A nanobody against an Exiguobacterium alpha/beta hydrolase

The target is an alpha/beta hydrolase from Exiguobacterium, and the sequence used here may represent just one domain of the protein.

Target sequence: MLDQFSFTLPTEVIRGRKRIVRVYRPDFVSADERIPVLYMHDGQNVFDGKTATIGEGWSIDRHIEDLKLPLMVVAIASAPDWLDRYDEYSFYEDEMLYRRIGPELAKTRPTLGGRGRAYADWLMKELKPWIDERYATDPDDVGVMGSSMGGVISLYMMTAYPSIRRVGSLSTAA

The binder is a nanobody (VHH) of 113 residues. Both chains are numbered sequentially, so binder positions do not follow a standard antibody scheme.

Starting design: QVQLQESGGGLVQPGGSLRLSCAASGTIEDTERMGWYRQAPGKERELVASIFISGSTGYAESVEGRFTISRDNVKNTLYLQMNSLKPEDTAMYYCRDRDTESWGQGTQVTVSS

Backbone model:
Amino acid sequence: MLDQFSFTLPTEVIRGRKRIVRVYRPDFVSADERIPVLYMHDGQNVFDGKTATIGEGWSIDRHIEDLKLPLMVVAIASAPDWLDRYDEYSFYEDEMLYRRIGPELAKTRPTLGGRGRAYADWLMKELKPWIDERYATDPDDVGVMGSSMGGVISLYMMTAYPSIRRVGSLSTAA
Amino acid sequence: QVQLQESGGGLVQPGGSLRLSCAASGTIEDTERMGWYRQAPGKERELVASIFISGSTGYAESVEGRFTISRDNVKNTLYLQMNSLKPEDTAMYYCRDRDTESWGQGTQVTVSS
């Protein structure tokens, strides 16, 4: 079963305020059975390729069905703009990035990176309780996973939130 | 104990609009999350819209773009603006304060031609 929700966040929390969230719950698990939840960054890539920015997507729902894993997936779409995604997936401002992007682009962005805490706080303090209310979940068995900078923010989240027991990184940011 | 009272339900034609209100007996400014739920006859109660202390909002796909949740912390009132109503929106509507787990008594919305 695949559900979709739309969230609107205040600008001071994250940029690219509208967030599409897709929730996959395997049909082979009863609606009342409490199962762990995997939160995945770059949610546009998690399932099929119609929304993916990197080709066909990761087909995580297919892998769960094939392996009969009793696991929910909550896929959180990233900001479409590369720099906004970078800001949200970084806990700290990146002083070295000014050297990479040049002074012209830096003039339009007073900071780079450093919105990762606000994004993670929204996820863990607002989205997660909302998901736990709507679905039968184990609220203490939570994983986070992402690719590239999504993997980086996942690692930071594990250190900051005790309920996160599992972390995955598909590819470390270059 | 916060008490909640819904109002603003009624009979409306498809495509019409209604604004539901949920008056709270106490302050709602500090609540982490409030929401609107609905229950159609013979169905389970479902969450349709939420508003969080941060000001973020969340919507079920079935109402996204048609319903708007808001609150007035001065009046201690939660609102649900419902536009482009469909027969499938027919239900008893409840507000809830998740911090105190208080429920209102509900207000009926009927969408019929």

The site on the target combines a strand running from Gln4 to Thr8, the loop residues Leu9, Pro10 and Lys18, and a helical face bearing Trp122, Glu126, Pro129, Trp130, Glu133 and Arg134. In the starting design, the binder's CDR2 pairs backbone to backbone with the strand and reaches across to the helical face, joined by side chains from CDR1, CDR3 and the framework. All structures and binding effects here are computed rather than measured. Each variant is made from the best design so far and compared with it.

Binding to the target is examined first for S50N, and the prediction is a large loss relative to the starting design. The binder's Ser50, in CDR2, hydrogen bonds to the target's Trp130. With asparagine there, no reliable bound arrangement emerges. Asparagine can also form hydrogen bonds, but its amide is bulkier and reaches farther than a serine hydroxyl, so it may not fit against the tryptophan.

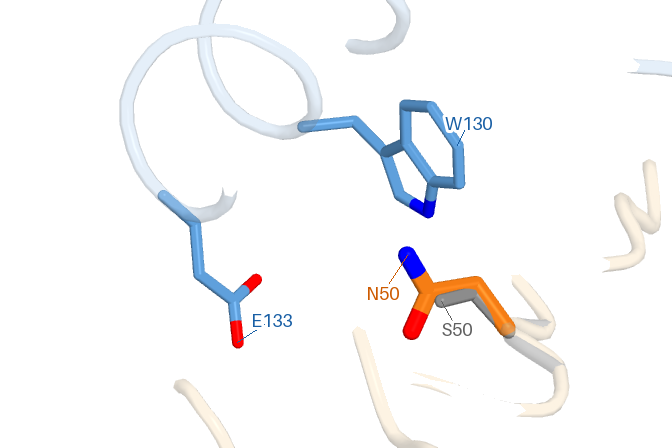
S50N laid onto the earlier design's pose near the target's Trp130 and Glu133, with the old side chain gray, the new one orange and target residues blue. In every panel, a dashed line is a polar contact in that particular model; only those that persist from model to model count as bonds in the text.

On this prediction, S54A would make binding much weaker. The binder's Ser54, also in CDR2, hydrogen bonds to the target's Glu126, and the alanine variant cannot be placed on the target with confidence. Alanine is essentially serine without the hydroxyl, which suggests that this hydrogen bond matters.

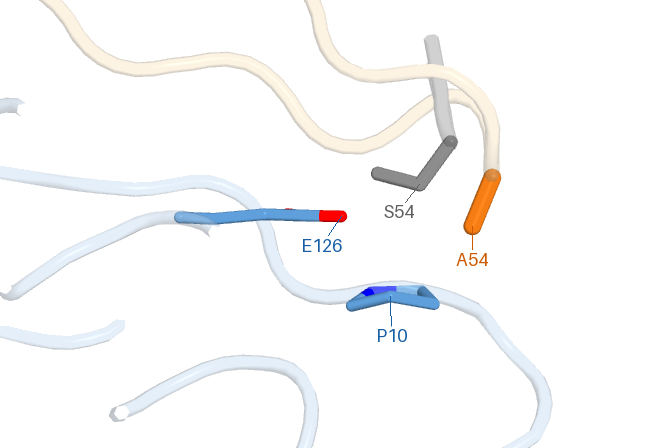
S54A with the target's Pro10 and Glu126.

The G55F variant is set against the best design so far, and its predicted binding is far inferior. The binder's Gly55 sits in CDR2 without any lasting contact with the target, yet phenylalanine here leaves the complex uncertain. Lost contacts cannot explain this. The loop may need a backbone shape that glycine adopts easily, or it may lack room for a ring.

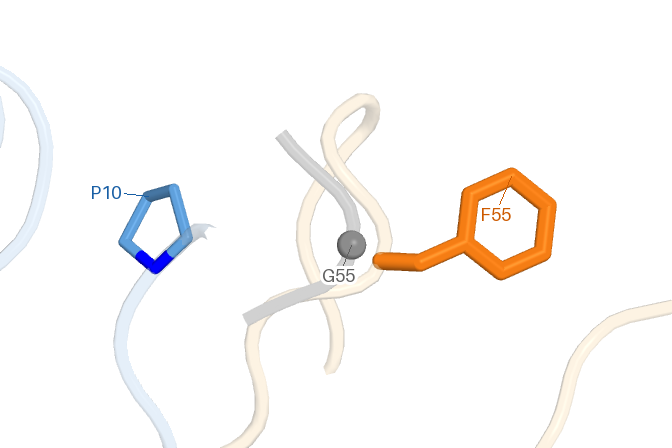
G55F with the target's Pro10.

For G55W, the computed result is a large loss of binding. Tryptophan puts a still larger ring at the same CDR2 position, and again no dependable complex is found. Both aromatic changes are consistent with crowding or a distorted loop, though they do not show whether a small side chain would be tolerated.

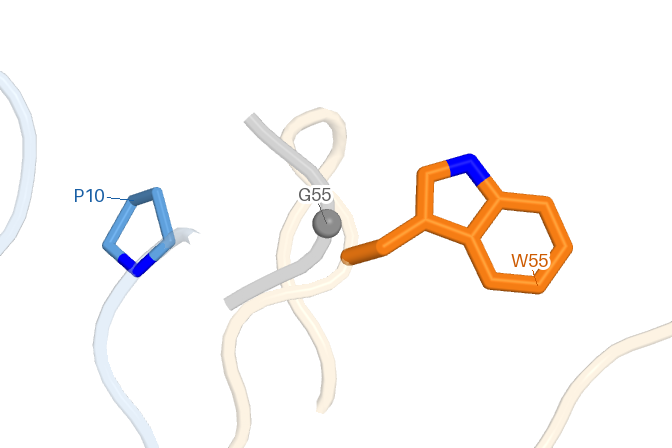
G55W with the target's Pro10.

S54E is predicted to make binding much weaker. It replaces the binder's hydroxyl donor to the target's Glu126 with a longer, negatively charged side chain, and the binder's position becomes uncertain. A carboxylate cannot ordinarily donate that hydrogen bond, and it probably repels the target's glutamate as well.

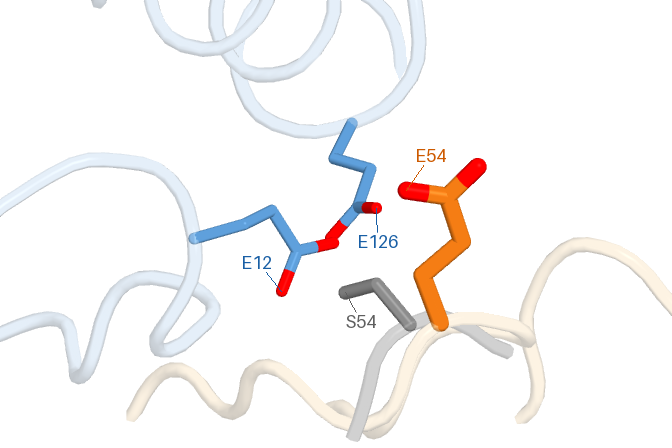
S54E with the target's Glu12 and Glu126.

Set against the best design so far, S54G is far inferior in modelled binding. Glycine removes the side chain that bonds to the target's Glu126, and no convincing placement remains. Since glycine adds neither bulk nor charge, the missing hydroxyl is a likely cause, perhaps along with a floppier loop.

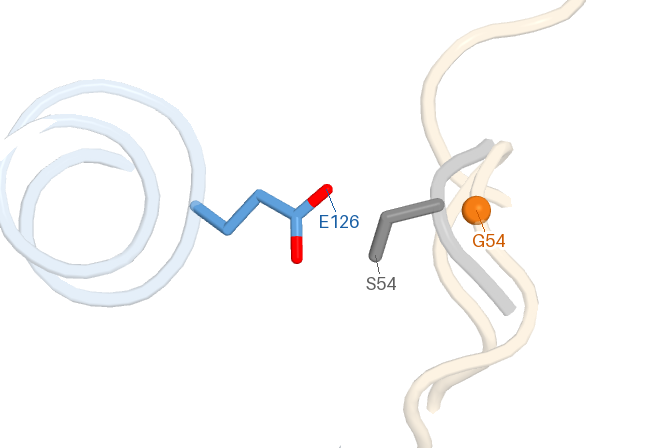
S54G laid onto the earlier design's pose, with the target's Glu126.

When binding is computed for S54F, the result is a large loss. A phenyl ring replaces the serine facing the target's Glu126, and the variant finds no clear way to sit on the target. The ring offers no comparable hydrogen bond, and nonpolar bulk is generally a poor neighbor for a charged group.

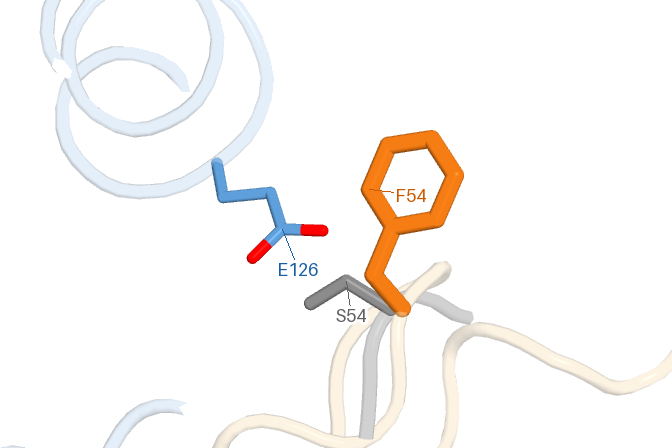
S54F laid onto the earlier design's pose, with the target's Glu126.

By the prediction, F52V would weaken binding greatly. The binder's Phe52, in CDR2, rests against the target's Phe7, Glu126 and Trp130, linking the strand to the helical face. The valine variant has no trustworthy bound structure. Valine is hydrophobic too, but it is probably too short to span this partly aromatic surface.

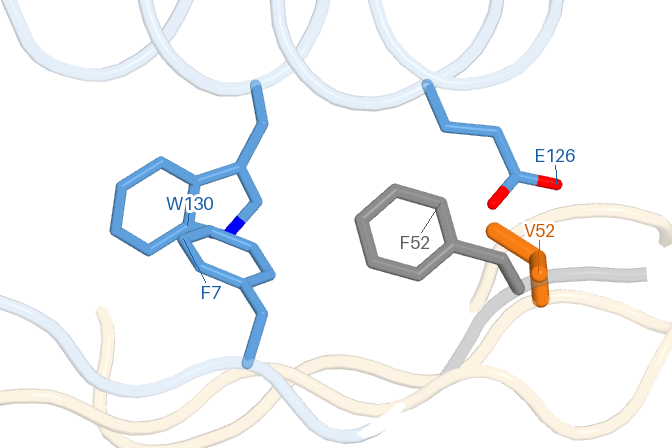
F52V laid onto the earlier design's pose, with the target's Phe7, Glu126 and Trp130.

The F52Y variant is compared with the best design so far, and its expected binding is far inferior. Tyrosine keeps the ring that meets the target's Phe7, Glu126 and Trp130 and adds only a hydroxyl, yet the complex becomes uncertain. Being aromatic is apparently not enough. The hydroxyl may lack room, or it may be buried without a suitable partner.

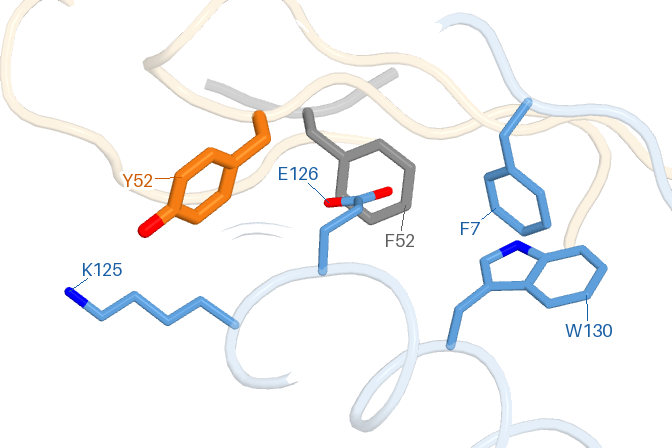
F52Y with the target's Phe7, Lys125, Glu126 and Trp130.

For Y59D, predicted binding is roughly at parity with the best design so far, and the change is not kept. The binder's Tyr59, in CDR2, forms a backbone hydrogen bond with the backbone of the target's Ser6, and Asp59 does the same. That bond uses no side-chain atoms, which probably explains why such different residues serve about equally well.

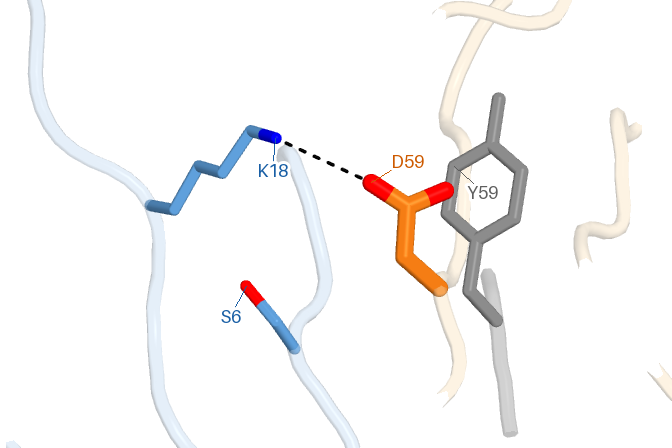
Y59D with the target's Ser6 and Lys18.

On this prediction, R33F would make binding much weaker. The binder's Arg33, in CDR1, lies against the target's Trp130 and forms a salt bridge with its Glu133. Phenylalanine yields no reliable complex. It removes the charge and also replaces a flexible chain with a broad, rigid ring, and this variant alone cannot separate the two effects.

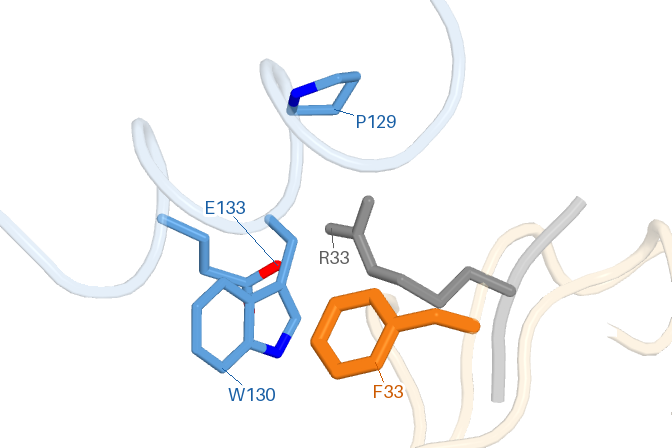
R33F with the target's Pro129, Trp130 and Glu133.

The S54T variant is set against the best design so far, and its predicted binding is far inferior. Threonine retains a hydroxyl that could in principle bond to the target's Glu126, but the binder cannot be confidently positioned. Its extra methyl may crowd the site or turn the hydroxyl away. Together, the changes at position 54 suggest a need for both a hydrogen bond donor and serine's compact shape.

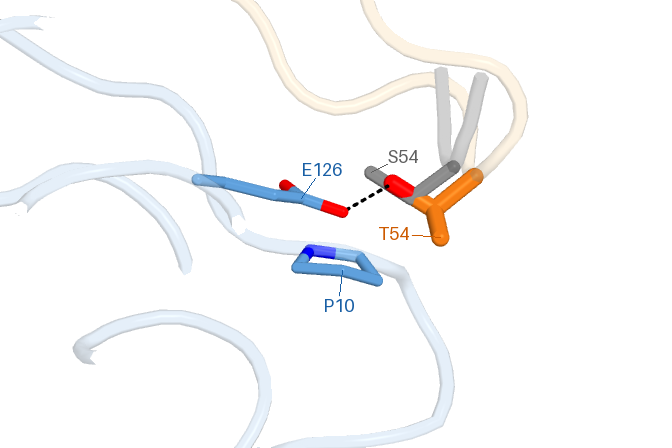
S54T with the target's Pro10 and Glu126.

Binding is examined for F52L, and the computed result is a large loss. Leucine replaces the ring that contacts the target's Phe7, Glu126 and Trp130, and no well-defined complex results. It is longer than valine but lacks a flat face. With tyrosine also faring badly, the site seems to select closely for the shape and nonpolar character of phenylalanine.

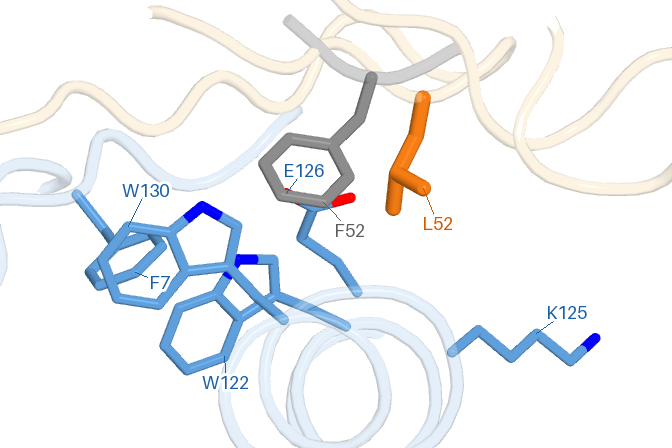
F52L with the target's Phe7, Trp122, Lys125, Glu126 and Trp130.

S56T is predicted to make binding stronger, and it is carried forward in the best design so far. The binder's Ser56, in CDR2, touches the target's Leu9 and Pro10 and hydrogen bonds to Glu126. Thr56 keeps the hydrogen bond and the Leu9 contact but no longer packs against Pro10. The contacts alone do not explain the gain, although the added methyl may fit well beside Leu9 or steady the hydroxyl. The same substitution thus has opposite outcomes at positions 54 and 56, even though both face the same glutamate.

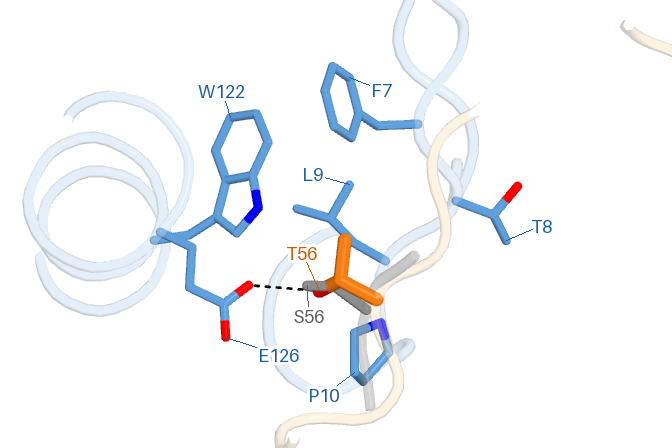
S56T with the target's Phe7, Thr8, Leu9, Pro10, Trp122 and Glu126.

The R33L variant is set against the best design so far, which now contains Thr56, and its predicted binding is superior. It is kept, giving S56T+R33L. The binder's Leu33 still lies against the target's Trp130 but gives up arginine's salt bridge to Glu133, while the binder's framework Leu47 gains a contact with the target's Phe5. That salt bridge is evidently dispensable, and a nonaromatic hydrophobic side chain may suit the tryptophan better. Shape is therefore a likelier explanation than lost charge for the earlier phenylalanine result, though that variant still had Ser56.

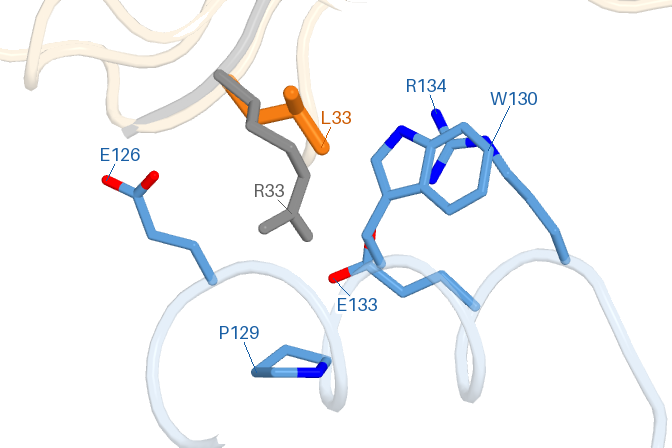
R33L with the target's Glu126, Pro129, Trp130, Glu133 and Arg134.

For T100S, the computed result is approximate parity in binding, so the best design so far keeps Thr100. Neither threonine nor serine at this CDR3 position makes a persistent contact with the target. Removing a methyl away from the interface would be expected to matter little.

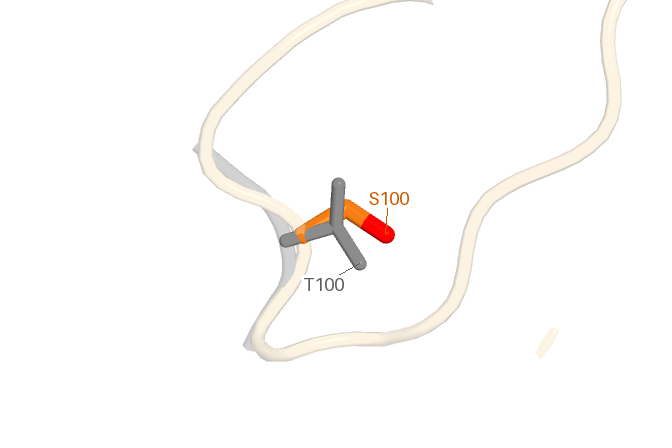
T100S, with no target residue near enough to be drawn.

On this prediction, R98T would make binding weaker, and it is not adopted. The binder's Arg98, in CDR3, both packs against the target's Glu133 and forms a salt bridge with it. Thr98 keeps only the packing, and the binder's Arg96 forms a salt bridge to Glu133 instead. The replacement apparently does not make up the difference, perhaps because position 98 presents the charge at a better angle or distance.

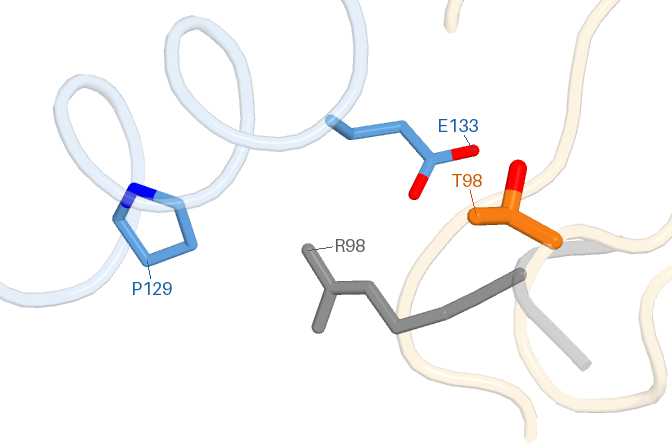
R98T with the target's Pro129 and Glu133.

S54A, now made on S56T+R33L, is compared with the best design so far, and its predicted binding is far inferior. This time the contacts can be read. The hydrogen bond from position 54 to the target's Glu126 is gone, and Ala54 only grazes Pro10 and Glu126. The binder's Thr56 gains a contact with the target's Phe7, while its Leu47 loses the one with Phe5. The binder seems to shift without the serine hydroxyl, and the changes already kept do not compensate.

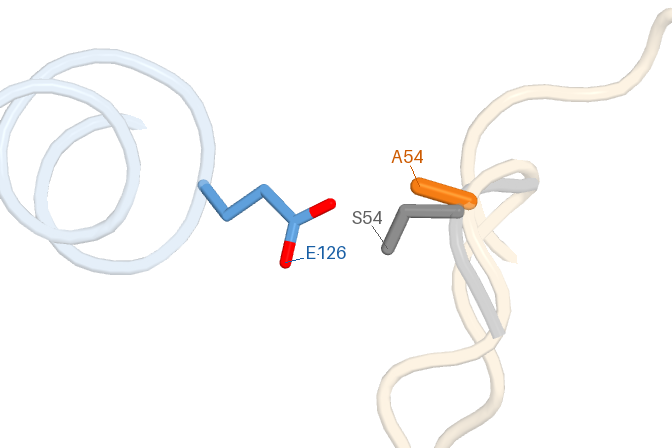
S54A with the target's Glu126.

The best design overall is S56T+R33L. Its predicted binding is far better than that of the starting design, and its interface is modelled with moderate confidence. That interface also includes a hydrogen bond from the binder's framework Tyr37 to the target's Arg134, which cannot be assigned to either change alone.

Final design: QVQLQESGGGLVQPGGSLRLSCAASGTIEDTELMGWYRQAPGKERELVASIFISGTTGYAESVEGRFTISRDNVKNTLYLQMNSLKPEDTAMYYCRDRDTESWGQGTQVTVSS

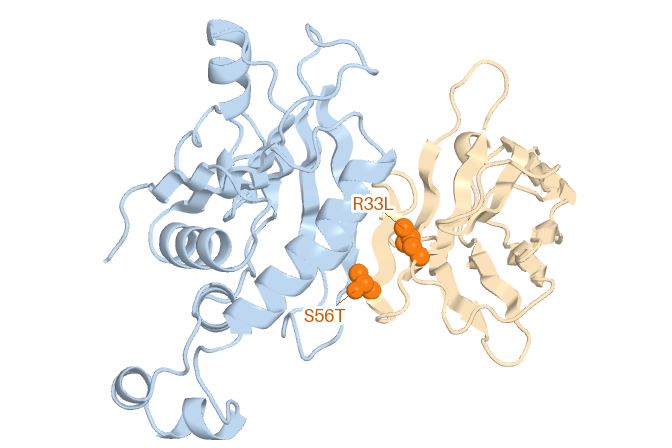
The whole final complex, with the target pale blue, the binder pale orange and the side chains changed by S56T+R33L as orange spheres.

The predictions favor a binder that pairs with the target's strand while fitting closely against its helical face. Binder positions 57, 59 and 61 bond through their backbones to the target's Thr8, Ser6 and Gln4, and position 59 accepts either tyrosine or aspartate. The binder's Leu47 covers the target's Phe5 and Trp130, and its Glu64 pairs with Lys18, though neither binder position is varied here.

Around the target's Trp130, the predictions favor serine at binder position 50 for a hydrogen bond, phenylalanine at 52 to reach across to Phe7, and leucine at 33 for hydrophobic packing. The target's Glu126 is best served by hydroxyls from serine at 54 and threonine at 56, and its Glu133 by arginine at 98. They disfavor replacing Ser54 or Phe52, even with close relatives, as well as asparagine at 50, aromatic rings at 55, phenylalanine at 33 and threonine in place of the positive charge at 98.